Interviewer: The target is inorganic pyrophosphatase from Actinomycetes: MGDFFALLDALARGNDLVVDRPRGRPHPRIPEAVYPLDYGHLLGTRGGDGAEVDVFVGSARGLGVVGVLLTTDLAKGDVETKVLLDCTADEIAAARAFCADVLRIGGELVPRPPPSPASSPSPPPSGTR

The starting minibinder is: NKYNMIKNIKKIAEELKIYKKIGKEKGDKRLLYKVEDLEDLIERAEKAIGDDEKFAEIYEDLEYLFNEAEKRVNQ

The two are predicted to dock like this:
Amino acid sequence: MGDFFALLDALARGNDLVVDRPRGRPHPRIPEAVYPLDYGHLLGTRGGDGAEVDVFVGSARGLGVVGVLLTTDLAKGDVETKVLLDCTADEIAAARAFCADVLRIGGELVPRPPPSPASSPSPPPSGTR
Amino acid sequence: NKYNMIKNIKKIAEELKIYKKIGKEKGDKRLLYKVEDLEDLIERAEKAIGDDEKFAEIYEDLEYLFNEAEKRVNQ
Repeated sequence: MGDFFALLDALARGNDLVVDRPRGRPHPRIPEAVYPLDYGHLLGTRGGDGAEVDVFVGSARGLGVVGVLLTTDLAKGDVETKVLLDCTADEIAAARAFCADVLRIGGELVPRPPPSPASSPSPPPSGTR
Repeated sequence: NKYNMIKNIKKIAEELKIYKKIGKEKGDKRLLYKVEDLEDLIERAEKAIGDDEKFAEIYEDLEYLFNEAEKRVNQ
């Protein structure tokens, strides 16, 4: 009942989003690091570092929270959770690659599980994606 | 209008000193991150002064982020 992703989705719905780095804009320090998605924070929230919770925002409006990226920034000595909001599968992959390969802060994906087929005796076959 | 952009960058740099002080006094880490980003953008803009197209792109980012920092300070 107290599902982590359900609670996180409610947190995102209950707080205003502020975009700090719009999609297509470079990182201020690393100009080669072009943000693949809008990146910002949820106003009025508190993450592990004491600042607001960070969010990547995708194009699938209304989809909600689809997962998180866990990052470790050795320069800051910081471990954070970055929320994936309204992200398609391609956008999740892009955000993960951006954190891991461009920013070099890791980017371990914890996907939100799909609705459980266990409530159905015969789950549907996998479709083409 | 590069001359006006350069003047505004100098004004922004002075205002960032105030924002940094505010962020430290209030323990506002997000404001301090914004100040760091803006300082980085100012440095990049100064290095790009001889390249009008690159300078204008950096200036757009600088203007956007400064507006967000200003909103936060005025909250």

Designer: Every structure and outcome here is computed, not measured.

Interviewer: The first trial makes binder edits Y33E and E68I. Tyr33 hydrogen-bonds to target Asp49, while Glu68 grazes target Val18 and Val19. What happens?

Designer: A large predicted gain, so this becomes the reference, the design that subsequent edits build on and are compared with. Ile68 packs against target Val18, while Glu33 only brushes the target. Covering a hydrophobic patch plausibly helps, but either edit could be responsible.

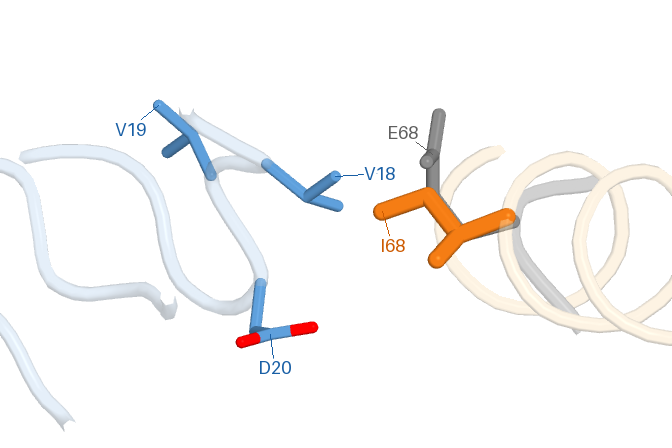
E68I is shown with the old side chain gray, the new one orange, and target Val18, Val19 and Asp20 blue. Here and below, any dashes link polar atoms that lie close in one sampled model; the text goes by what most predictions agree on, which may be fewer bonds.

Interviewer: What about L41V with Y64A? Leu41 rests on target Pro28; Tyr64 lies against target Pro22 and hydrogen-bonds to the target's Val19 backbone.

Designer: The modelled interface deteriorates sharply, leaving no reliable placement for the binder. Both side chains shrink, probably sacrificing packing against the prolines.

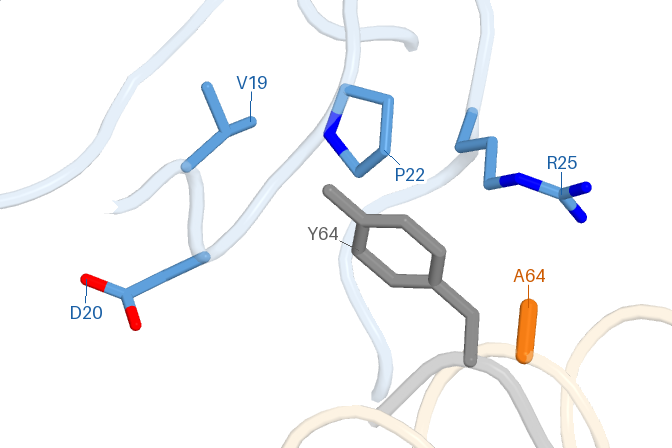
Y64A appears beside target Val19 and Pro22.

Interviewer: And E36Q with D61R? Glu36 forms a salt bridge with target Arg29, and Asp61 with target Arg25.

Designer: Binding is much less likely, by the model, and the docking is uncertain. Neutralizing one acid and reversing the other presumably suits these arginines poorly.

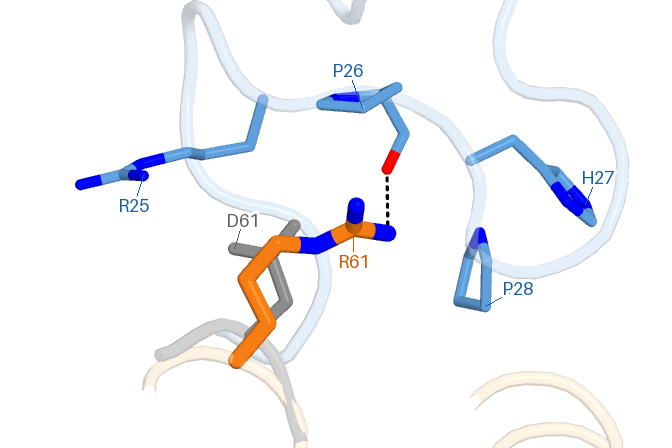
D61R is drawn with target Arg25 through Pro28.

Interviewer: How does L41V fare alone, at target Pro28?

Designer: It is predicted to weaken binding. Val41 still meets that proline, but binder Arg44 loses its hydrogen bond to the proline's backbone. Leucine's longer reach may support the local arrangement.

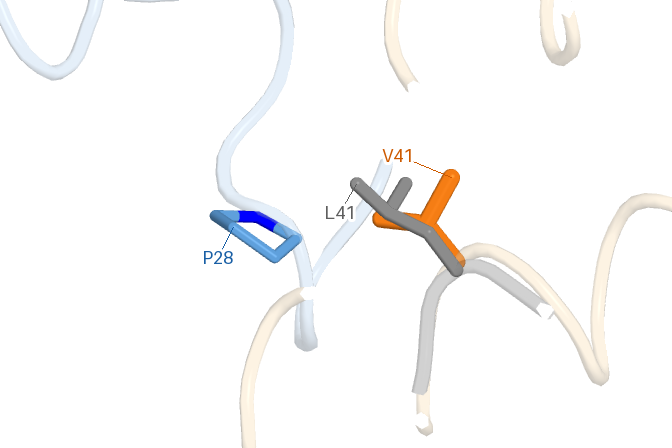
L41V sits by target Pro28.

Interviewer: Take D37F and D40G. Asp37 pairs with target Arg21 and touches target Pro28; Asp40 leans on target Arg29.

Designer: A large predicted loss, with no dependable bound structure. Phenylalanine cannot supply the salt bridge, and glycine may destabilize the second helix.

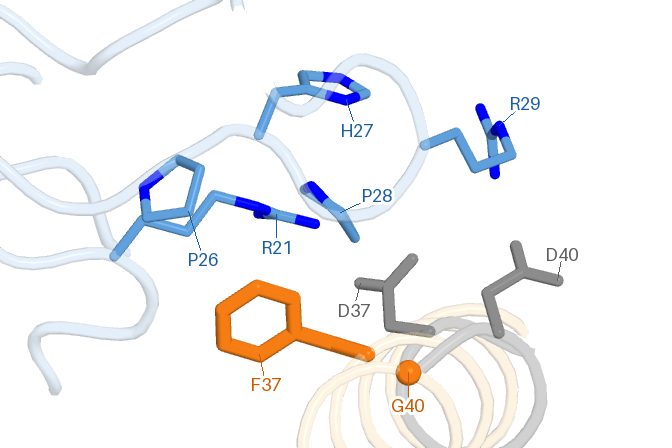
D37F and D40G appear with target Arg21, Pro28 and Arg29.

Interviewer: What of R44K with Y64K? Arg44 contacts the target's Pro28 backbone and Pro31, and Tyr64 its Val19 and Pro22.

Designer: The predicted effect is strongly negative, and no clear binding mode emerges. Lysine probably replaces neither arginine's flat, hydrogen-bonding tip nor tyrosine's ring, though this pair cannot separate the effects.

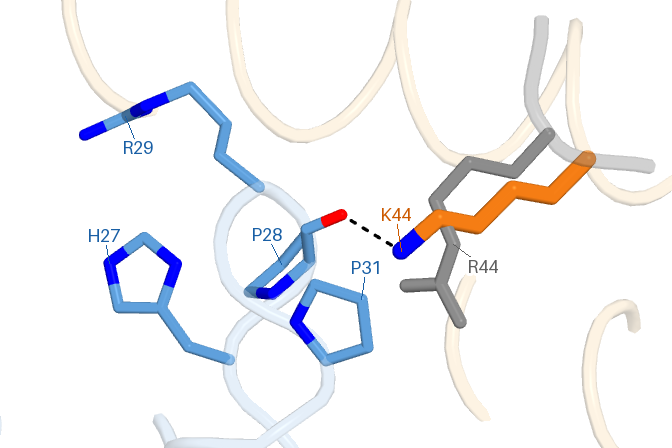
R44K is shown near target Pro28 and Pro31.

Interviewer: Arg72 forms a salt bridge with target Glu52. What does R72K do?

Designer: It is predicted to weaken binding greatly. Lys72 keeps the bridge, while binder Arg30 loses its packing against target His41 and other contacts form elsewhere. These shifts don't readily explain so large an effect.

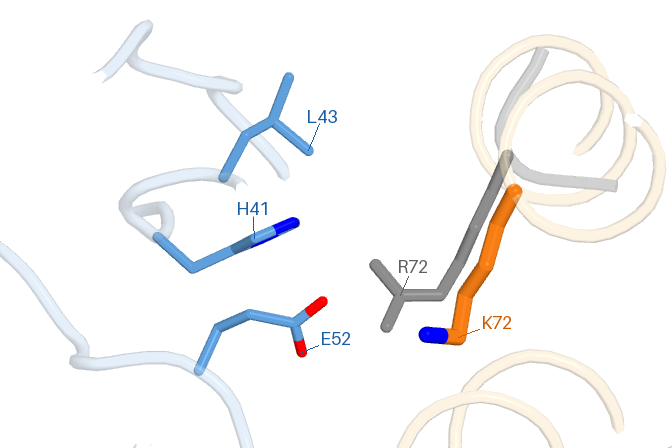
R72K appears with target His41, Leu43 and Glu52.

Interviewer: And E33I with R44F? Glu33 skims target Arg21 and Lys76; Arg44 engages target Pro28 and Pro31.

Designer: The modelled interface deteriorates severely, and the binder's position becomes uncertain. Phenylalanine cannot donate arginine's hydrogen bond, which may contribute.

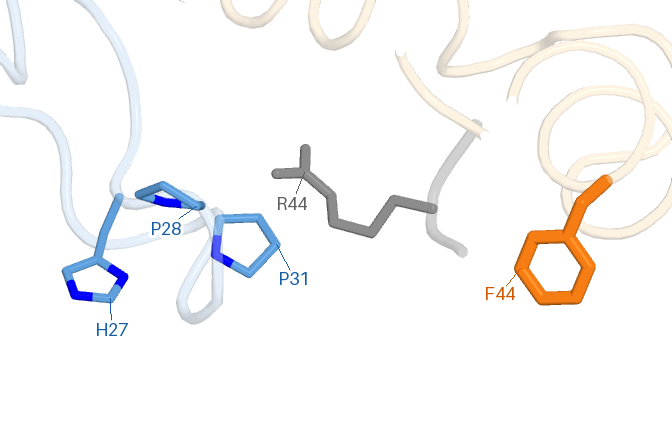
R44F is overlaid on the reference's pose, beside target His27, Pro28 and Pro31.

Interviewer: Consider R30Q with Y64G. Arg30 pairs with target Glu52 and Asp54 and lies against target His41; Tyr64 meets target Val19 and Pro22.

Designer: The predicted loss is large, with no trustworthy complex. Glutamine lacks the charge for that acidic patch and glycine has no ring, so both may matter.

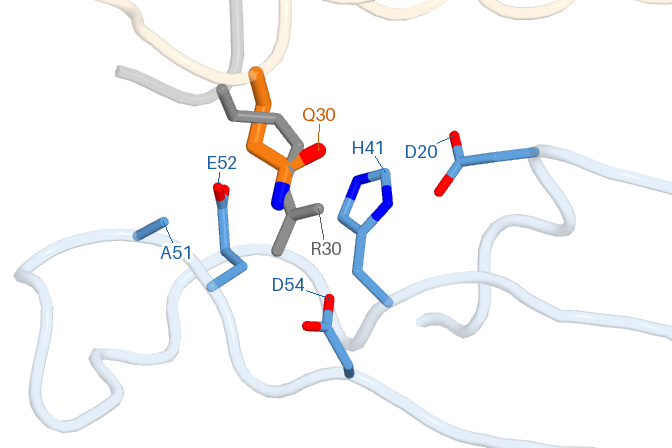
R30Q is drawn among target Asp20, His41, Glu52 and Asp54.

Interviewer: Glu57 hardly reaches target Arg25. What comes of E57S?

Designer: The modelled interface improves, and this becomes the reference. Ser57 hydrogen-bonds to that arginine through both backbone and side chain. A shorter residue may allow a closer approach.

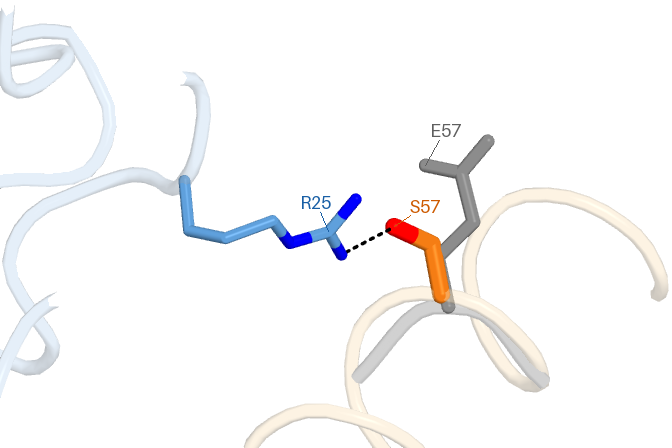
E57S appears next to target Arg25.

Interviewer: How about E36Y and D37E? Both original acids now pair with target Arg29, and Asp37 also contacts target Arg21 and Pro28.

Designer: The predicted effect is negative. Tyr36 finds no lasting contact; Glu37 keeps the bridge to target Arg21 but merely packs against target Pro28 and Arg29. Losing both bridges to that last arginine is a likely cause.

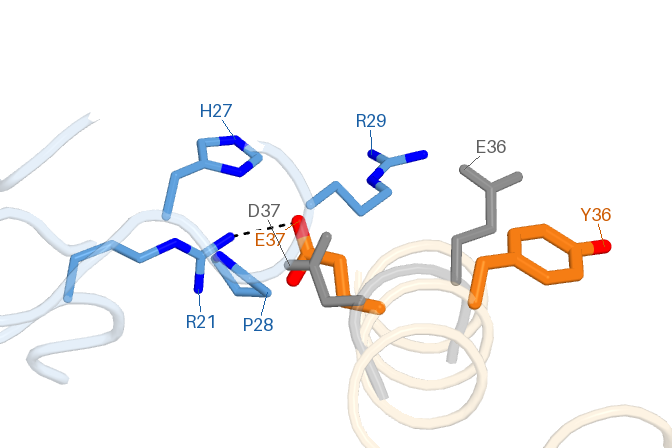
E36Y and D37E are shown with target Arg21, Pro28 and Arg29.

Interviewer: Glu60 has marginal contact with target Arg25. And E60I?

Designer: Predicted binding is essentially unchanged, so the reference stays. Ile60 makes no persistent contact, suggesting this position contributes little.

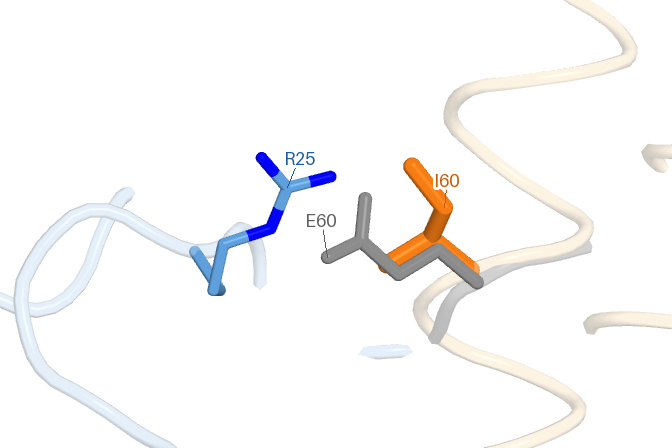
E60I is drawn with target Arg25.

Interviewer: What about D37R and Y64H? Asp37 bridges target Arg21 and Arg29, while Tyr64 contacts target Val19 and Pro22.

Designer: By the model, this variant is far less likely to bind, and it has no settled placement. Arg37 would probably repel those arginines, and histidine may lack tyrosine's reach.

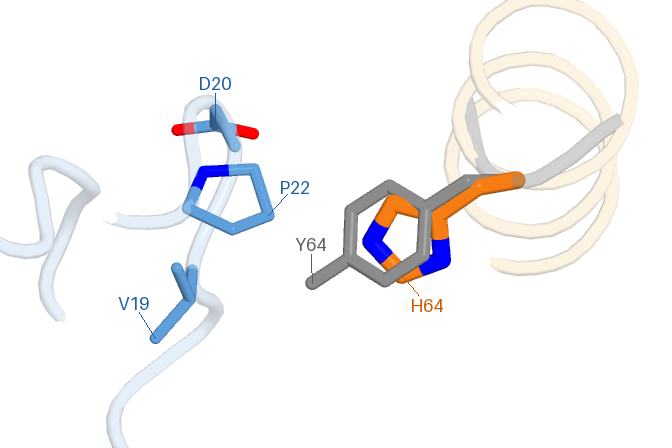
Y64H is superimposed on the reference's pose, near target Val19, Asp20 and Pro22.

Interviewer: L41F and Y64L change the residues against target Pro28 and Pro22, respectively. The result?

Designer: A heavy predicted loss, without a credible docked arrangement. Both replacements are hydrophobic, so shape or tyrosine's hydrogen bond probably matters too.

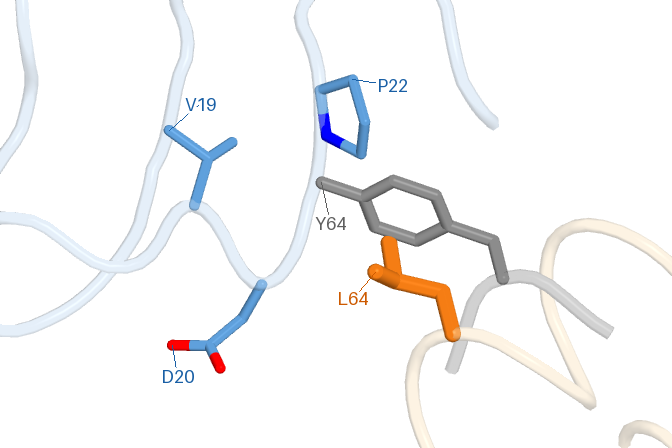
Y64L appears alongside target Val19, Asp20 and Pro22.

Interviewer: And D37E with R44K? Asp37 pairs with target Arg21 and Arg29; Arg44 touches target Pro28 and Pro31.

Designer: They are predicted to weaken binding substantially, and the binder cannot be placed reliably. Both charges are preserved, which suggests that length and hydrogen-bond geometry count.

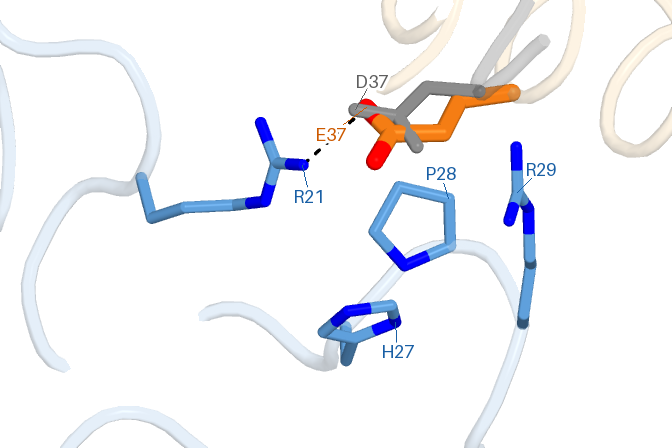
D37E is shown with target Arg21, Pro28 and Arg29.

Interviewer: Take E60M and Y64N. Glu60 brushes target Arg25, and Tyr64 engages target Val19 and Pro22.

Designer: The modelled interface deteriorates markedly. Met60 has no stable contact, Asn64 only grazes the target, and binder Ser57 loses its backbone hydrogen bond. Since position 60 tolerates isoleucine, losing tyrosine is the likelier cause, though it isn't isolated.

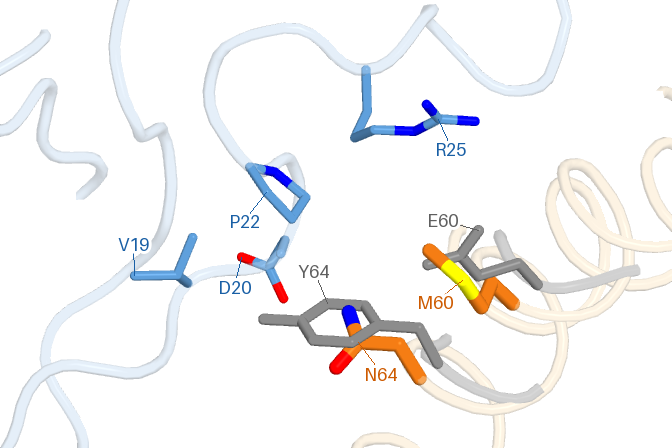
E60M and Y64N appear with target Val19, Pro22 and Arg25.

Interviewer: What do D40T and A45L do? Asp40 rests against target Arg29, and Ala45 has no consistent target contact.

Designer: The predicted effect is positive, and both enter the reference. Thr40 keeps the packing, while Leu45 has no steady target partner. Binder Arg30 regains a bridge to target Asp20, lost in the first trial, and packs against target Glu52; binder Glu36 packs against target Arg29. The helix may sit differently, but neither edit can be credited alone.

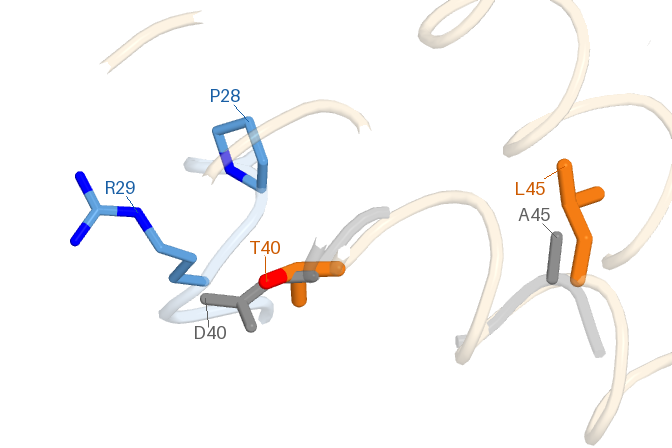
D40T and A45L are drawn with target Pro28 and Arg29.

Interviewer: Glu33 now forms salt bridges with target Arg21 and Arg29. What about E33K?

Designer: It makes binding less likely, by the model. Lys33 puts positive charge near both arginines, probably turning attraction into repulsion.

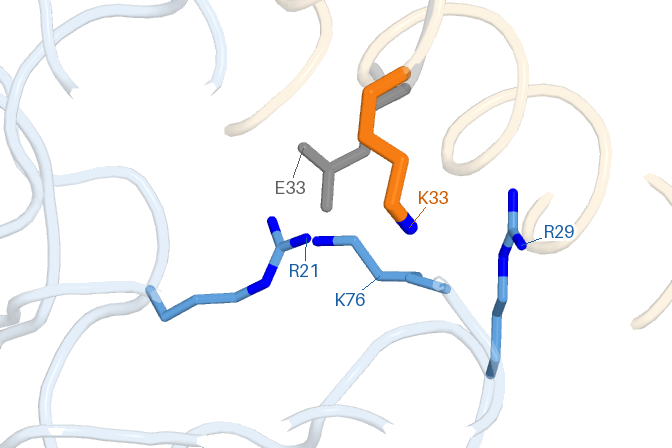
E33K appears with target Arg21, Arg29 and Lys76.

Interviewer: Which design comes out best overall?

Designer: The one carrying Y33E, D40T, A45L, E57S and E68I, a large predicted gain over the start with a confidently modelled interface: NKYNMIKNIKKIAEELKIYKKIGKEKGDKRLLEKVEDLETLIERLEKAIGDDEKFASIYEDLEYLFNIAEKRVNQ

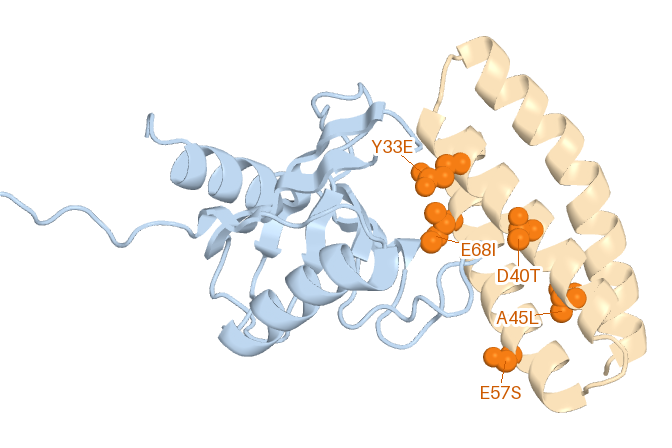
The whole complex shows the target pale blue, the binder pale orange, and side chains that differ from the start as orange spheres.

Interviewer: What does this target want from a binder?

Designer: The predictions favor matching its two charged regions. Binder Glu33 and Asp37 meet target Arg21 and Arg29, while binder Asp61 and a small, polar Ser57 engage target Arg25. Binder Arg30, Lys34 and Arg72 face the acidic patch of target Asp20, Glu52 and Asp54.

They also favor well-fitted packing: binder Leu41 on target Pro28, binder Ile68 on target Val18, and binder Thr40 on target Arg29. The binder's Arg44 and Tyr64 each combine proline packing with a hydrogen bond to the target backbone. Every variant replacing either shows a large predicted loss, though always alongside another edit.

The predictions argue against positive charge beside the target's arginines, and against assuming that conservative swaps such as L41V or R72K are harmless. Binder position 60 appears more forgiving.